# Minibinder design against a DUF6593 protein from Auriculariales

The target was a DUF6593 domain-containing protein from Auriculariales, possibly a single domain of it. Its binding site combined loops with parts of helices and strands, offering prolines and glycines alongside charged side chains. The binder was a helical miniprotein of 63 residues.

Target sequence: MSQSVFSWTSVDPRQSTLFNSTWFGAAYRFVTESDGRGSNVTTLMRTGARKEERVARYEWKPNGGLGRVIMGKQQISMLDLCRPDPADNYYSRMFPAPDGNLYRWRPHPNGDLLLYDHTGVVVAFYRTVRPVRTNIGDVHGELHFVEGAGSGTVMHPPFMNSVIVTCMLFRYCAMYNM

Starting binder: GKPYSLKQKTQLQFVKDILDNYADDYSPSVIRKLRALYNEQIRKGDPDLMAAFWAKVLEVLKE

Predicted complex (target, then binder):
């Protein structure tokens, strides 16, 4: 379904927008600002049916080190949202998902970043695309949610938020070899 | 009774998040069903019922 694909602007995921490829509205946006004390804060905003609301706040360590994420009332370390899996030679990164299961991001040789549920089914993926200029910005990638895969919970806002939060972290860690 | 496991607490929080923060994104019928399921599970407080609870939640979310 067309609402299962988000175009993702900018090569810098910490200053970027995700929007539905068939509907021209910003669905999510990342904004990074200095905290005035030598560290950065990234805010993830979501546009829902009636309002825009903050869904995550990343508090980076100085020099861009992995700090913590605040999601609602929960405070979670970035390492816990992007934990390397030693059983996969540290290729994949794991996070605890809102359905209570562990999910894994893993790079594919074709360049895609695949999200596996706890049974090994691909439920979402990020794909770099040839840059396309749009009214929202220059699109450099797409985030796909695979309809009908797994339990389908990734399509609902508390889980979709976690997929986007962890996808950004996974992209960031790959960019800086962390 | 037994305390809920971490997985079970996470599943309860998932439903609570929808009810508290995303109700406007769903039909009133879906929200009423989820709220009834959540309230009954909290009232009973029985972890052994969580598998049935979660299955019913997933069914409602397919609507």

Every structure and every effect on binding described here came from computation, not experiment. Each trial made one or more swaps in the best design so far, called the parent sequence, and was compared with it.

## 1. N21R

Asn21, in the binder's first helix, only grazed the target's Glu53. The N21R variant was predicted to engage the target about as strongly as the parent sequence did. Arginine formed a salt bridge with Glu53 and a hydrogen bond to the target's Arg54 backbone, but the cost of ordering and desolvating it may have cancelled the gain. The swap was not kept.

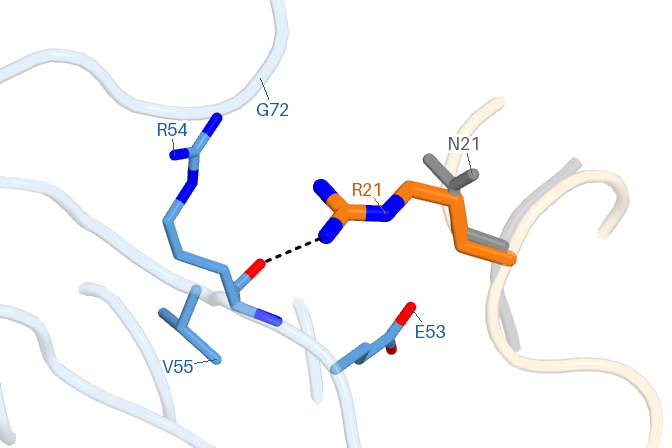
N21R near the target's Glu53 and Arg54, with the old side chain in gray, the new one in orange and target residues in blue. Throughout, dashed lines are the polar contacts of just the one model drawn; the discussion ignores those that don't recur across predictions.

## 2. G45N

Gly45, in a binder loop, had no lasting contact with the target. When G45N was introduced, predicted binding was essentially unchanged. Asparagine also stayed clear of the target, which probably explains the indifference. The parent sequence stood.

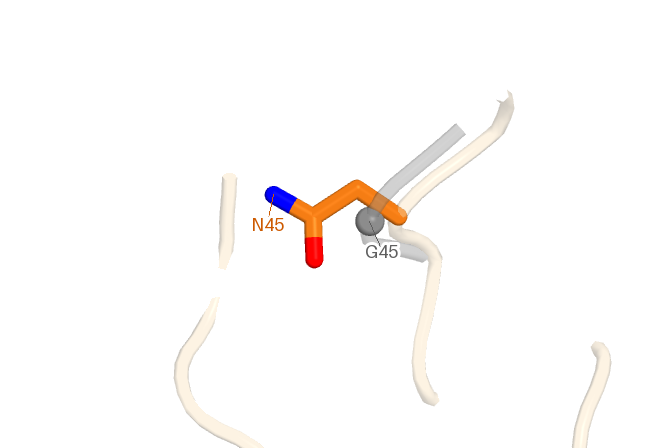
G45N, with no target residue close enough to draw.

## 3. D17S and L58M

The binder's Asp17, in the first helix, lay against the target's Pro158, while its Leu58, in the third, met the target's Ser151. With both swaps, predicted binding deteriorated. Serine still touched Pro158, and methionine shifted to the target's Thr153. New contacts appeared elsewhere, including one between the binder's Phe14 and the target's His156, but did not translate into a benefit. Neither swap could be blamed alone, and both were dropped.

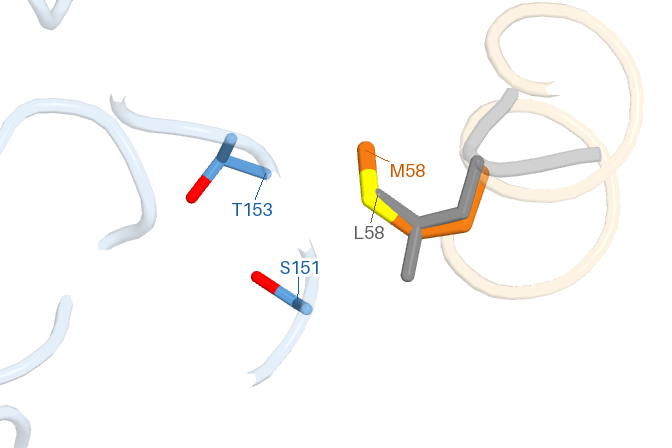
L58M beside the target's Ser151 and Thr153.

## 4. F14W

Phe14, in the binder's first helix, rested on the target's Pro98 and Pro158. The F14W variant was expected to bind far less tightly than the parent sequence and was discarded. It could not be placed reliably on the target, perhaps because the larger indole did not fit between the prolines.

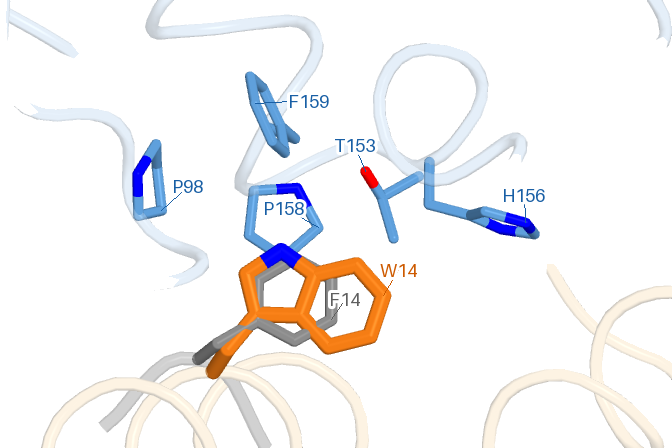
F14W among the target's Pro98, Thr153, His156, Pro158 and Phe159.

## 5. Y26M

Tyr26, in the loop after the binder's first helix, hydrogen-bonded to the target's His156 and leaned on both it and Pro157. When Y26M was introduced, the modelled complex was tighter. Methionine touched only His156, but the binder gained hydrogen bonds from its Tyr22 to the target's Glu53 and from its Leu61 backbone to His156, while its Gln11 lost some packing with the target's Asp99. A flexible side chain may have let the neighbours settle better. This variant became the parent sequence.

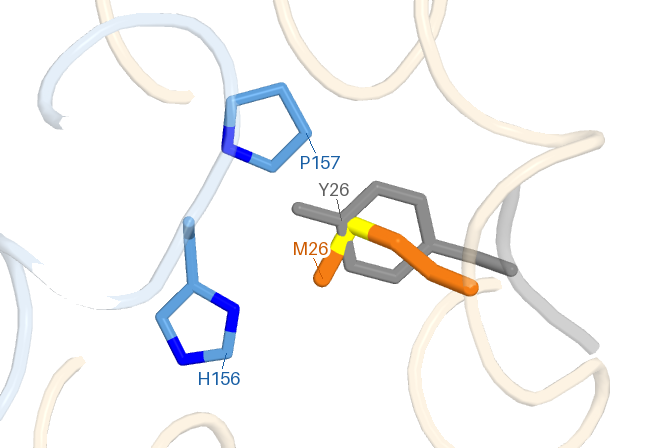
Y26M beside the target's His156 and Pro157.

## 6. I18T and K62V

Ile18, in the binder's first helix, contacted the target's Pro158, and Lys62, near the binder's C-terminus, brushed the target's Gly150 and Ser151. Together the swaps made predicted binding far worse, leaving no dependable model of the complex. Threonine may have offered too little nonpolar surface to the proline, though the two effects were not separated. Neither swap was kept.

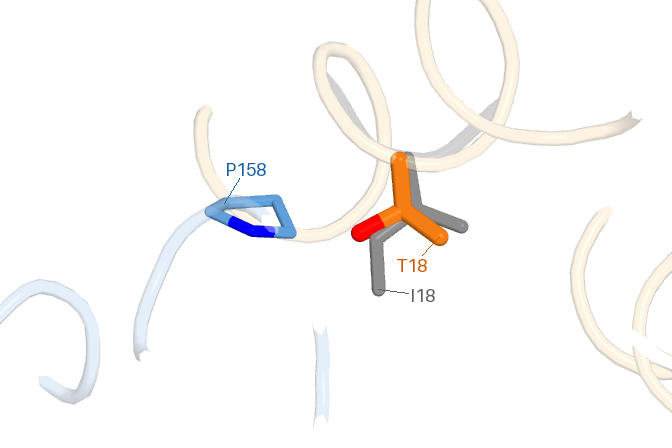
I18T next to the target's Pro158.

## 7. W54Y

Trp54, in the binder's third helix, lay against the target's Asp99. The W54Y variant engaged the target less strongly in the prediction than the parent sequence did. Tyrosine only skimmed the target's Asp99 and Thr153, and the binder's Gln11 lost its hydrogen bond to the Asp99 backbone. In these surroundings, the smaller ring seemed to support that loop less well. The parent sequence stayed as it was.

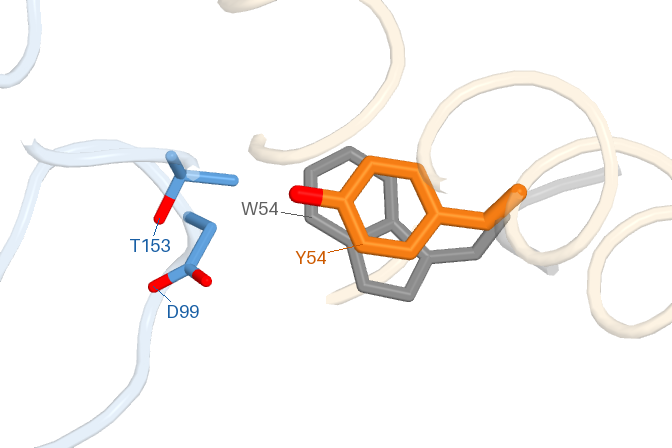
W54Y near the target's Asp99 and Thr153.

## 8. F14L

In the parent sequence, the binder's Phe14 touched the target's Pro98, Thr153, Pro158 and Phe159. When F14L was introduced, predicted binding was greatly weakened. Leucine reached only Pro158 and Phe159. Despite some new contacts elsewhere, the binder's Lys7 and Thr10 came away from the target's Gly100, and Thr10 also left Pro98. With tryptophan faring badly too, the position apparently needed phenylalanine's particular size and flat shape. The swap was dropped.

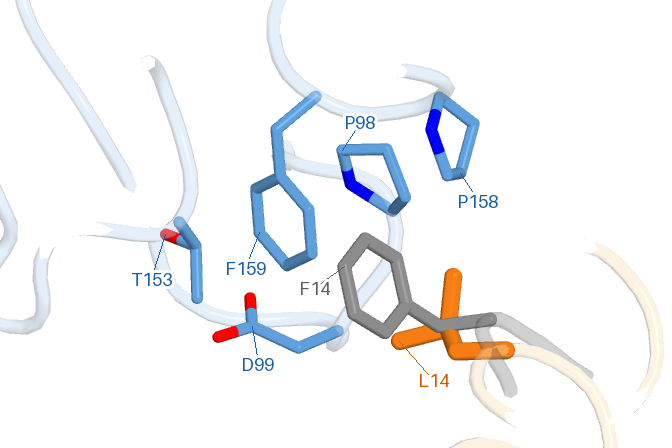
F14L among the target's Pro98, Thr153, Pro158 and Phe159.

## 9. D25E

Asp25, in the loop after the binder's first helix, formed a salt bridge with the target's Arg46 and a hydrogen bond to its Ala49 backbone. With D25E, predicted binding improved. Glutamate kept both links and also nestled against the target's Gly48 and Ala49, while the binder's Gln11 regained its packing with the target's Asp99. The extra methylene probably gave a closer fit without sacrificing the charge. The swap was carried forward.

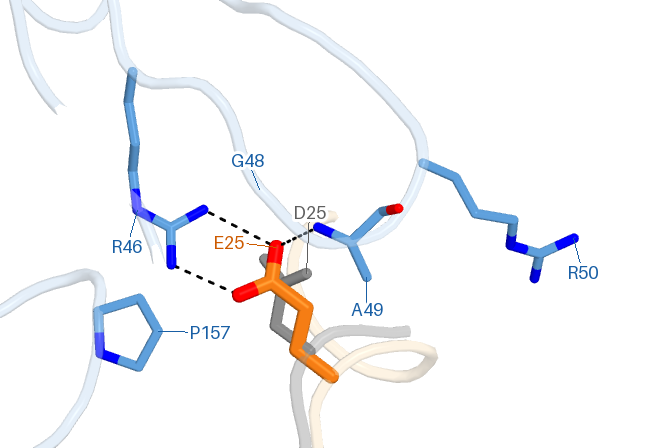
D25E beside the target's Arg46, Gly48 and Ala49.

## 10. E25W

The binder's new Glu25 paired with the target's Arg46 and fitted against its Gly48 and Ala49. The E25W variant was expected to bind much less tightly than the parent sequence, and its position on the target was uncertain. Tryptophan could not form the salt bridge and may have been too bulky for the loop. Glutamate stayed.

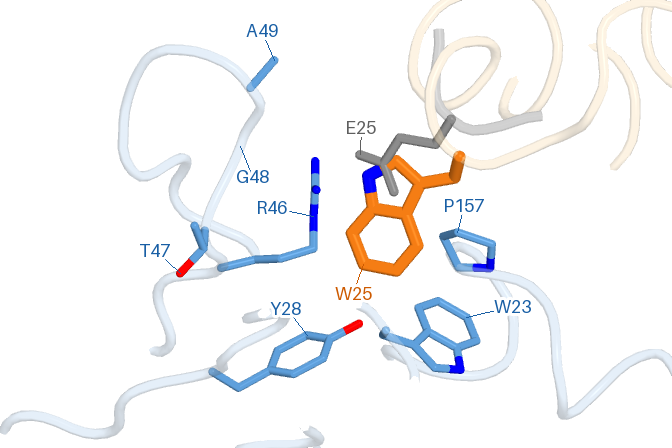
E25W near the target's Arg46, Gly48, Ala49 and Pro157.

## 11. T10A and A52E

Thr10, in the binder's first helix, sat against the target's Pro98 and Gly100, whereas Ala52, in its third helix, made no persistent contact. When both swaps were introduced, the modelled complex was weaker. Ala10 scarcely reached the two target residues, and Glu52 stayed off the interface. Lost packing at position 10 was a plausible cause, although an indirect effect of the added charge could not be excluded. Both were dropped.

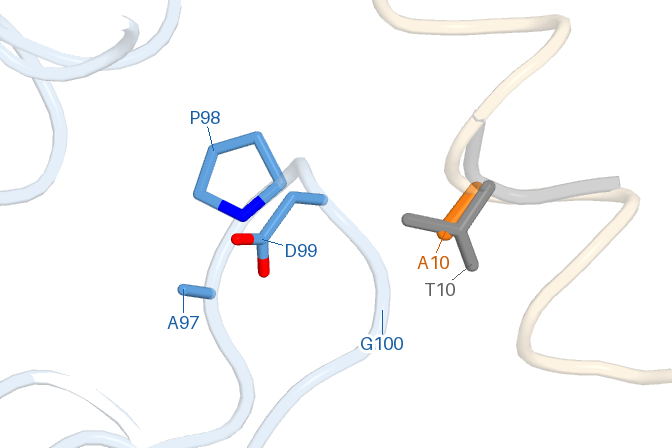
T10A beside the target's Pro98 and Gly100.

## 12. Y22Q

Tyr22, at the end of the binder's first helix, contacted the target's Arg46, Glu53, Pro157 and Pro158 and hydrogen-bonded to its Glu53 and Asn161. Y22Q made predicted binding much worse, and no trustworthy arrangement emerged. Glutamine can form hydrogen bonds, but it probably could not replace the ring's broad contact with the prolines. Tyrosine was retained.

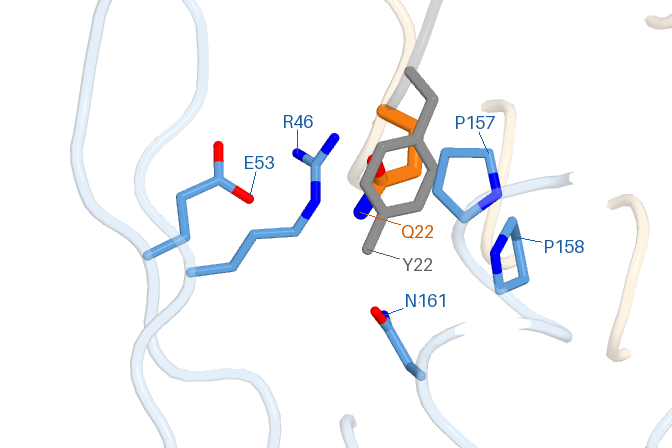
Y22Q among the target's Arg46, Glu53, Pro157, Pro158 and Asn161.

## 13. Q11H

Gln11, in the binder's first helix, lay against the target's Asp99 and hydrogen-bonded to its backbone. The Q11H variant was predicted to engage the target far less strongly than the parent sequence did. Histidine kept both interactions, so the contacts did not explain the loss. The swap was not kept.

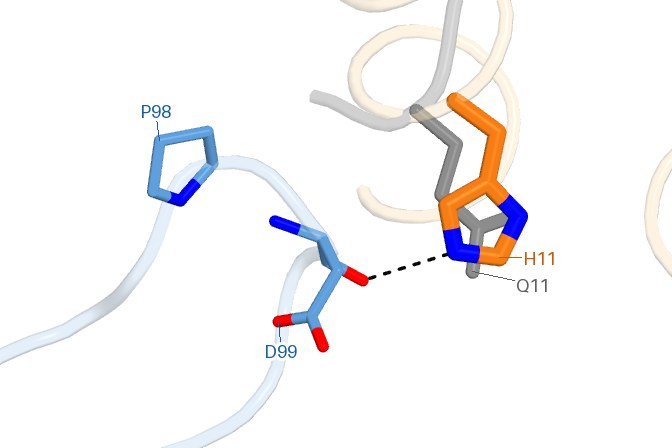
Q11H next to the target's Pro98 and Asp99.

## 14. N39D

Asn39, in the binder's second helix, had no regular contact with the target. Introducing N39D left computed binding about the same. Aspartate made no steady contact either, so its charge was probably too remote to matter. The parent sequence stood.

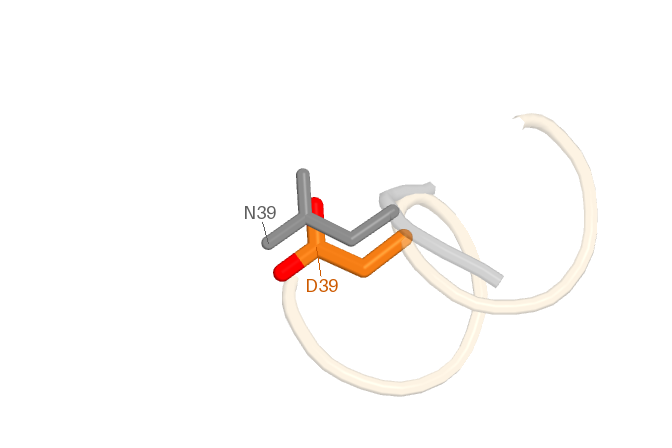
N39D, with no target residue within drawing range.

## 15. K7R and Q11F

In the binder's first helix, Lys7 touched the target's Gly100 and hydrogen-bonded to its Asn101, while Gln11 held the target's Asp99. With both swaps, predicted binding deteriorated sharply, and the binder had no well-defined placement. Phenylalanine could not supply glutamine's hydrogen bond, but histidine had fared badly even with that bond intact, so a ring may simply have been unsuitable here. Arginine's share remained unknown, and both swaps were dropped.

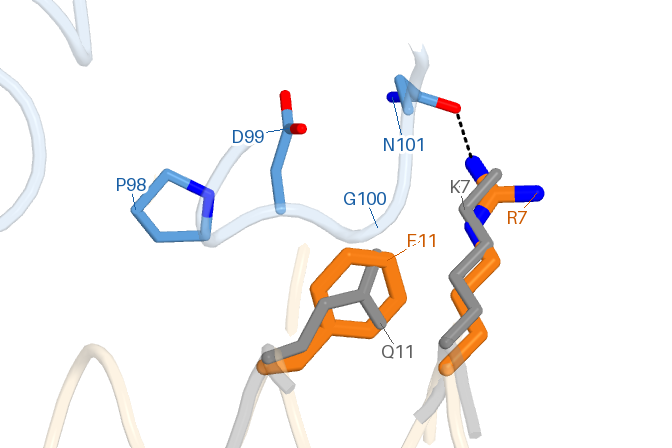
K7R and Q11F along the target's Pro98, Asp99, Gly100 and Asn101.

## 16. W54Y and L58V

In the binder's third helix, Trp54 contacted the target's Asp99 and Leu58 its Ser151. The double variant was expected to bind more tightly than the parent sequence. Tyrosine rested against Asp99 and valine against Ser151, so the partners were unchanged. W54Y alone had hurt in trial 7, suggesting that the shorter valine let the helix approach closely enough for tyrosine to fit. However, valine was never tried alone, and D25E had been added in between. Both swaps were carried forward.

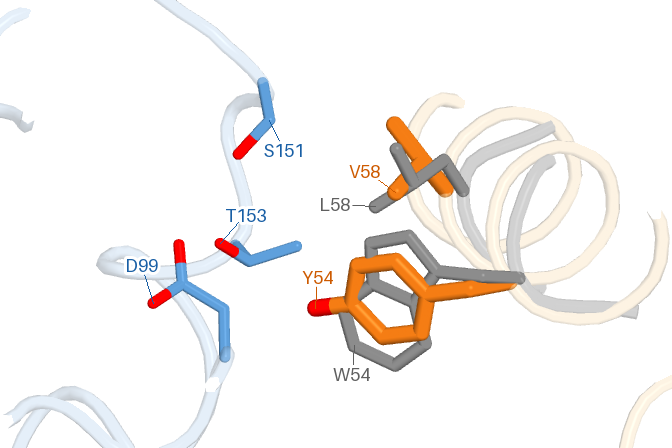
W54Y and L58V near the target's Asp99, Ser151 and Thr153.

## 17. L61H

Leu61, in the binder's third helix, lay against the target's His156 and hydrogen-bonded to it through the backbone. When L61H was introduced, the modelled complex was far weaker. Histidine touched the target's Thr153 and His156, but the hydrogen bond disappeared, as did the packing of the binder's Tyr22 with the target's Arg46. The rigid, polar ring may have nudged the binder out of position. Leucine stayed.

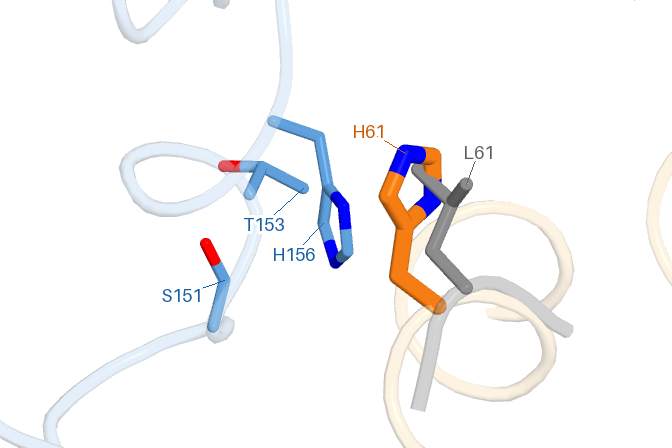
L61H beside the target's Thr153 and His156.

## 18. Y22K

The binder's Tyr22 still bridged the target's Arg46, Glu53, Pro157, Pro158 and Asn161. Y22K made predicted binding far worse, with no reliable docking. Lysine might have paired with Glu53, but it placed a positive charge near Arg46 and, like glutamine, lacked the ring. That shared absence was the likelier reason. The swap was discarded.

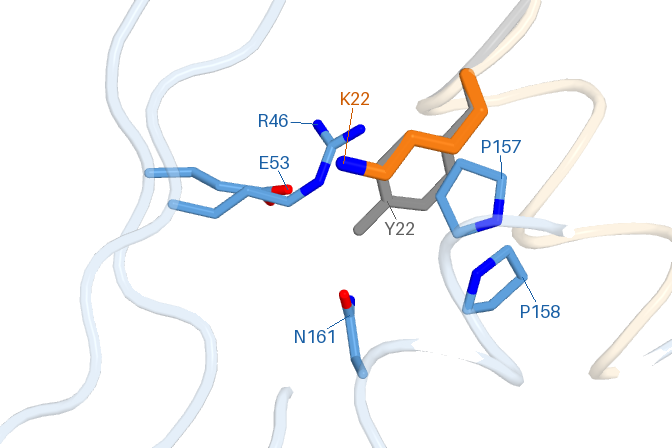
Y22K laid onto the earlier design's pose, with the target's Arg46, Glu53, Pro157, Pro158 and Asn161.

## The final design and what the target wants

The best design came from trial 16 and carried D25E, Y26M, W54Y and L58V. It was predicted to bind far better than the starting binder, with a confidently modelled interface.

Final binder: GKPYSLKQKTQLQFVKDILDNYADEMSPSVIRKLRALYNEQIRKGDPDLMAAFYAKVVEVLKE

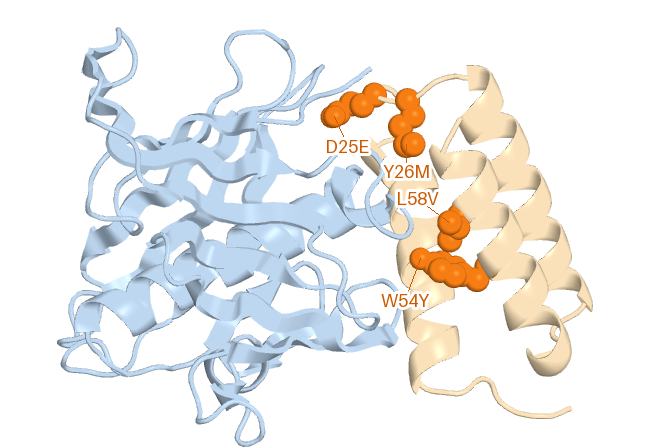
The whole final complex, with the target in pale blue, the binder in pale orange and side chains that differ from the start as orange spheres.

The predictions favored two aromatic anchors in the binder's first helix: Phe14 between the target's Pro98 and Pro158, and Tyr22 covering the target's Pro157 and Pro158 while hydrogen-bonding to its Glu53 and Asn161. They also favored Gln11 against the target's Asp99 backbone. The binder's Lys7, Thr10, Asp17 and Ile18 lined the same face, though they were changed only in paired swaps.

In the binder's loop, the models preferred an acid at position 25 for the target's Arg46, glutamate over aspartate, and flexible methionine at 26 beside the target's His156. In the third helix, they preferred Tyr54 and Val58 together, with nonpolar Leu61 against His156.

The predictions argued against tryptophan or leucine at binder position 14, glutamine or lysine at 22, rings at 11, tryptophan at 25 and histidine at 61. Swaps away from the interface, at 39 and 45, gained nothing, and neither did an extra salt bridge at 21.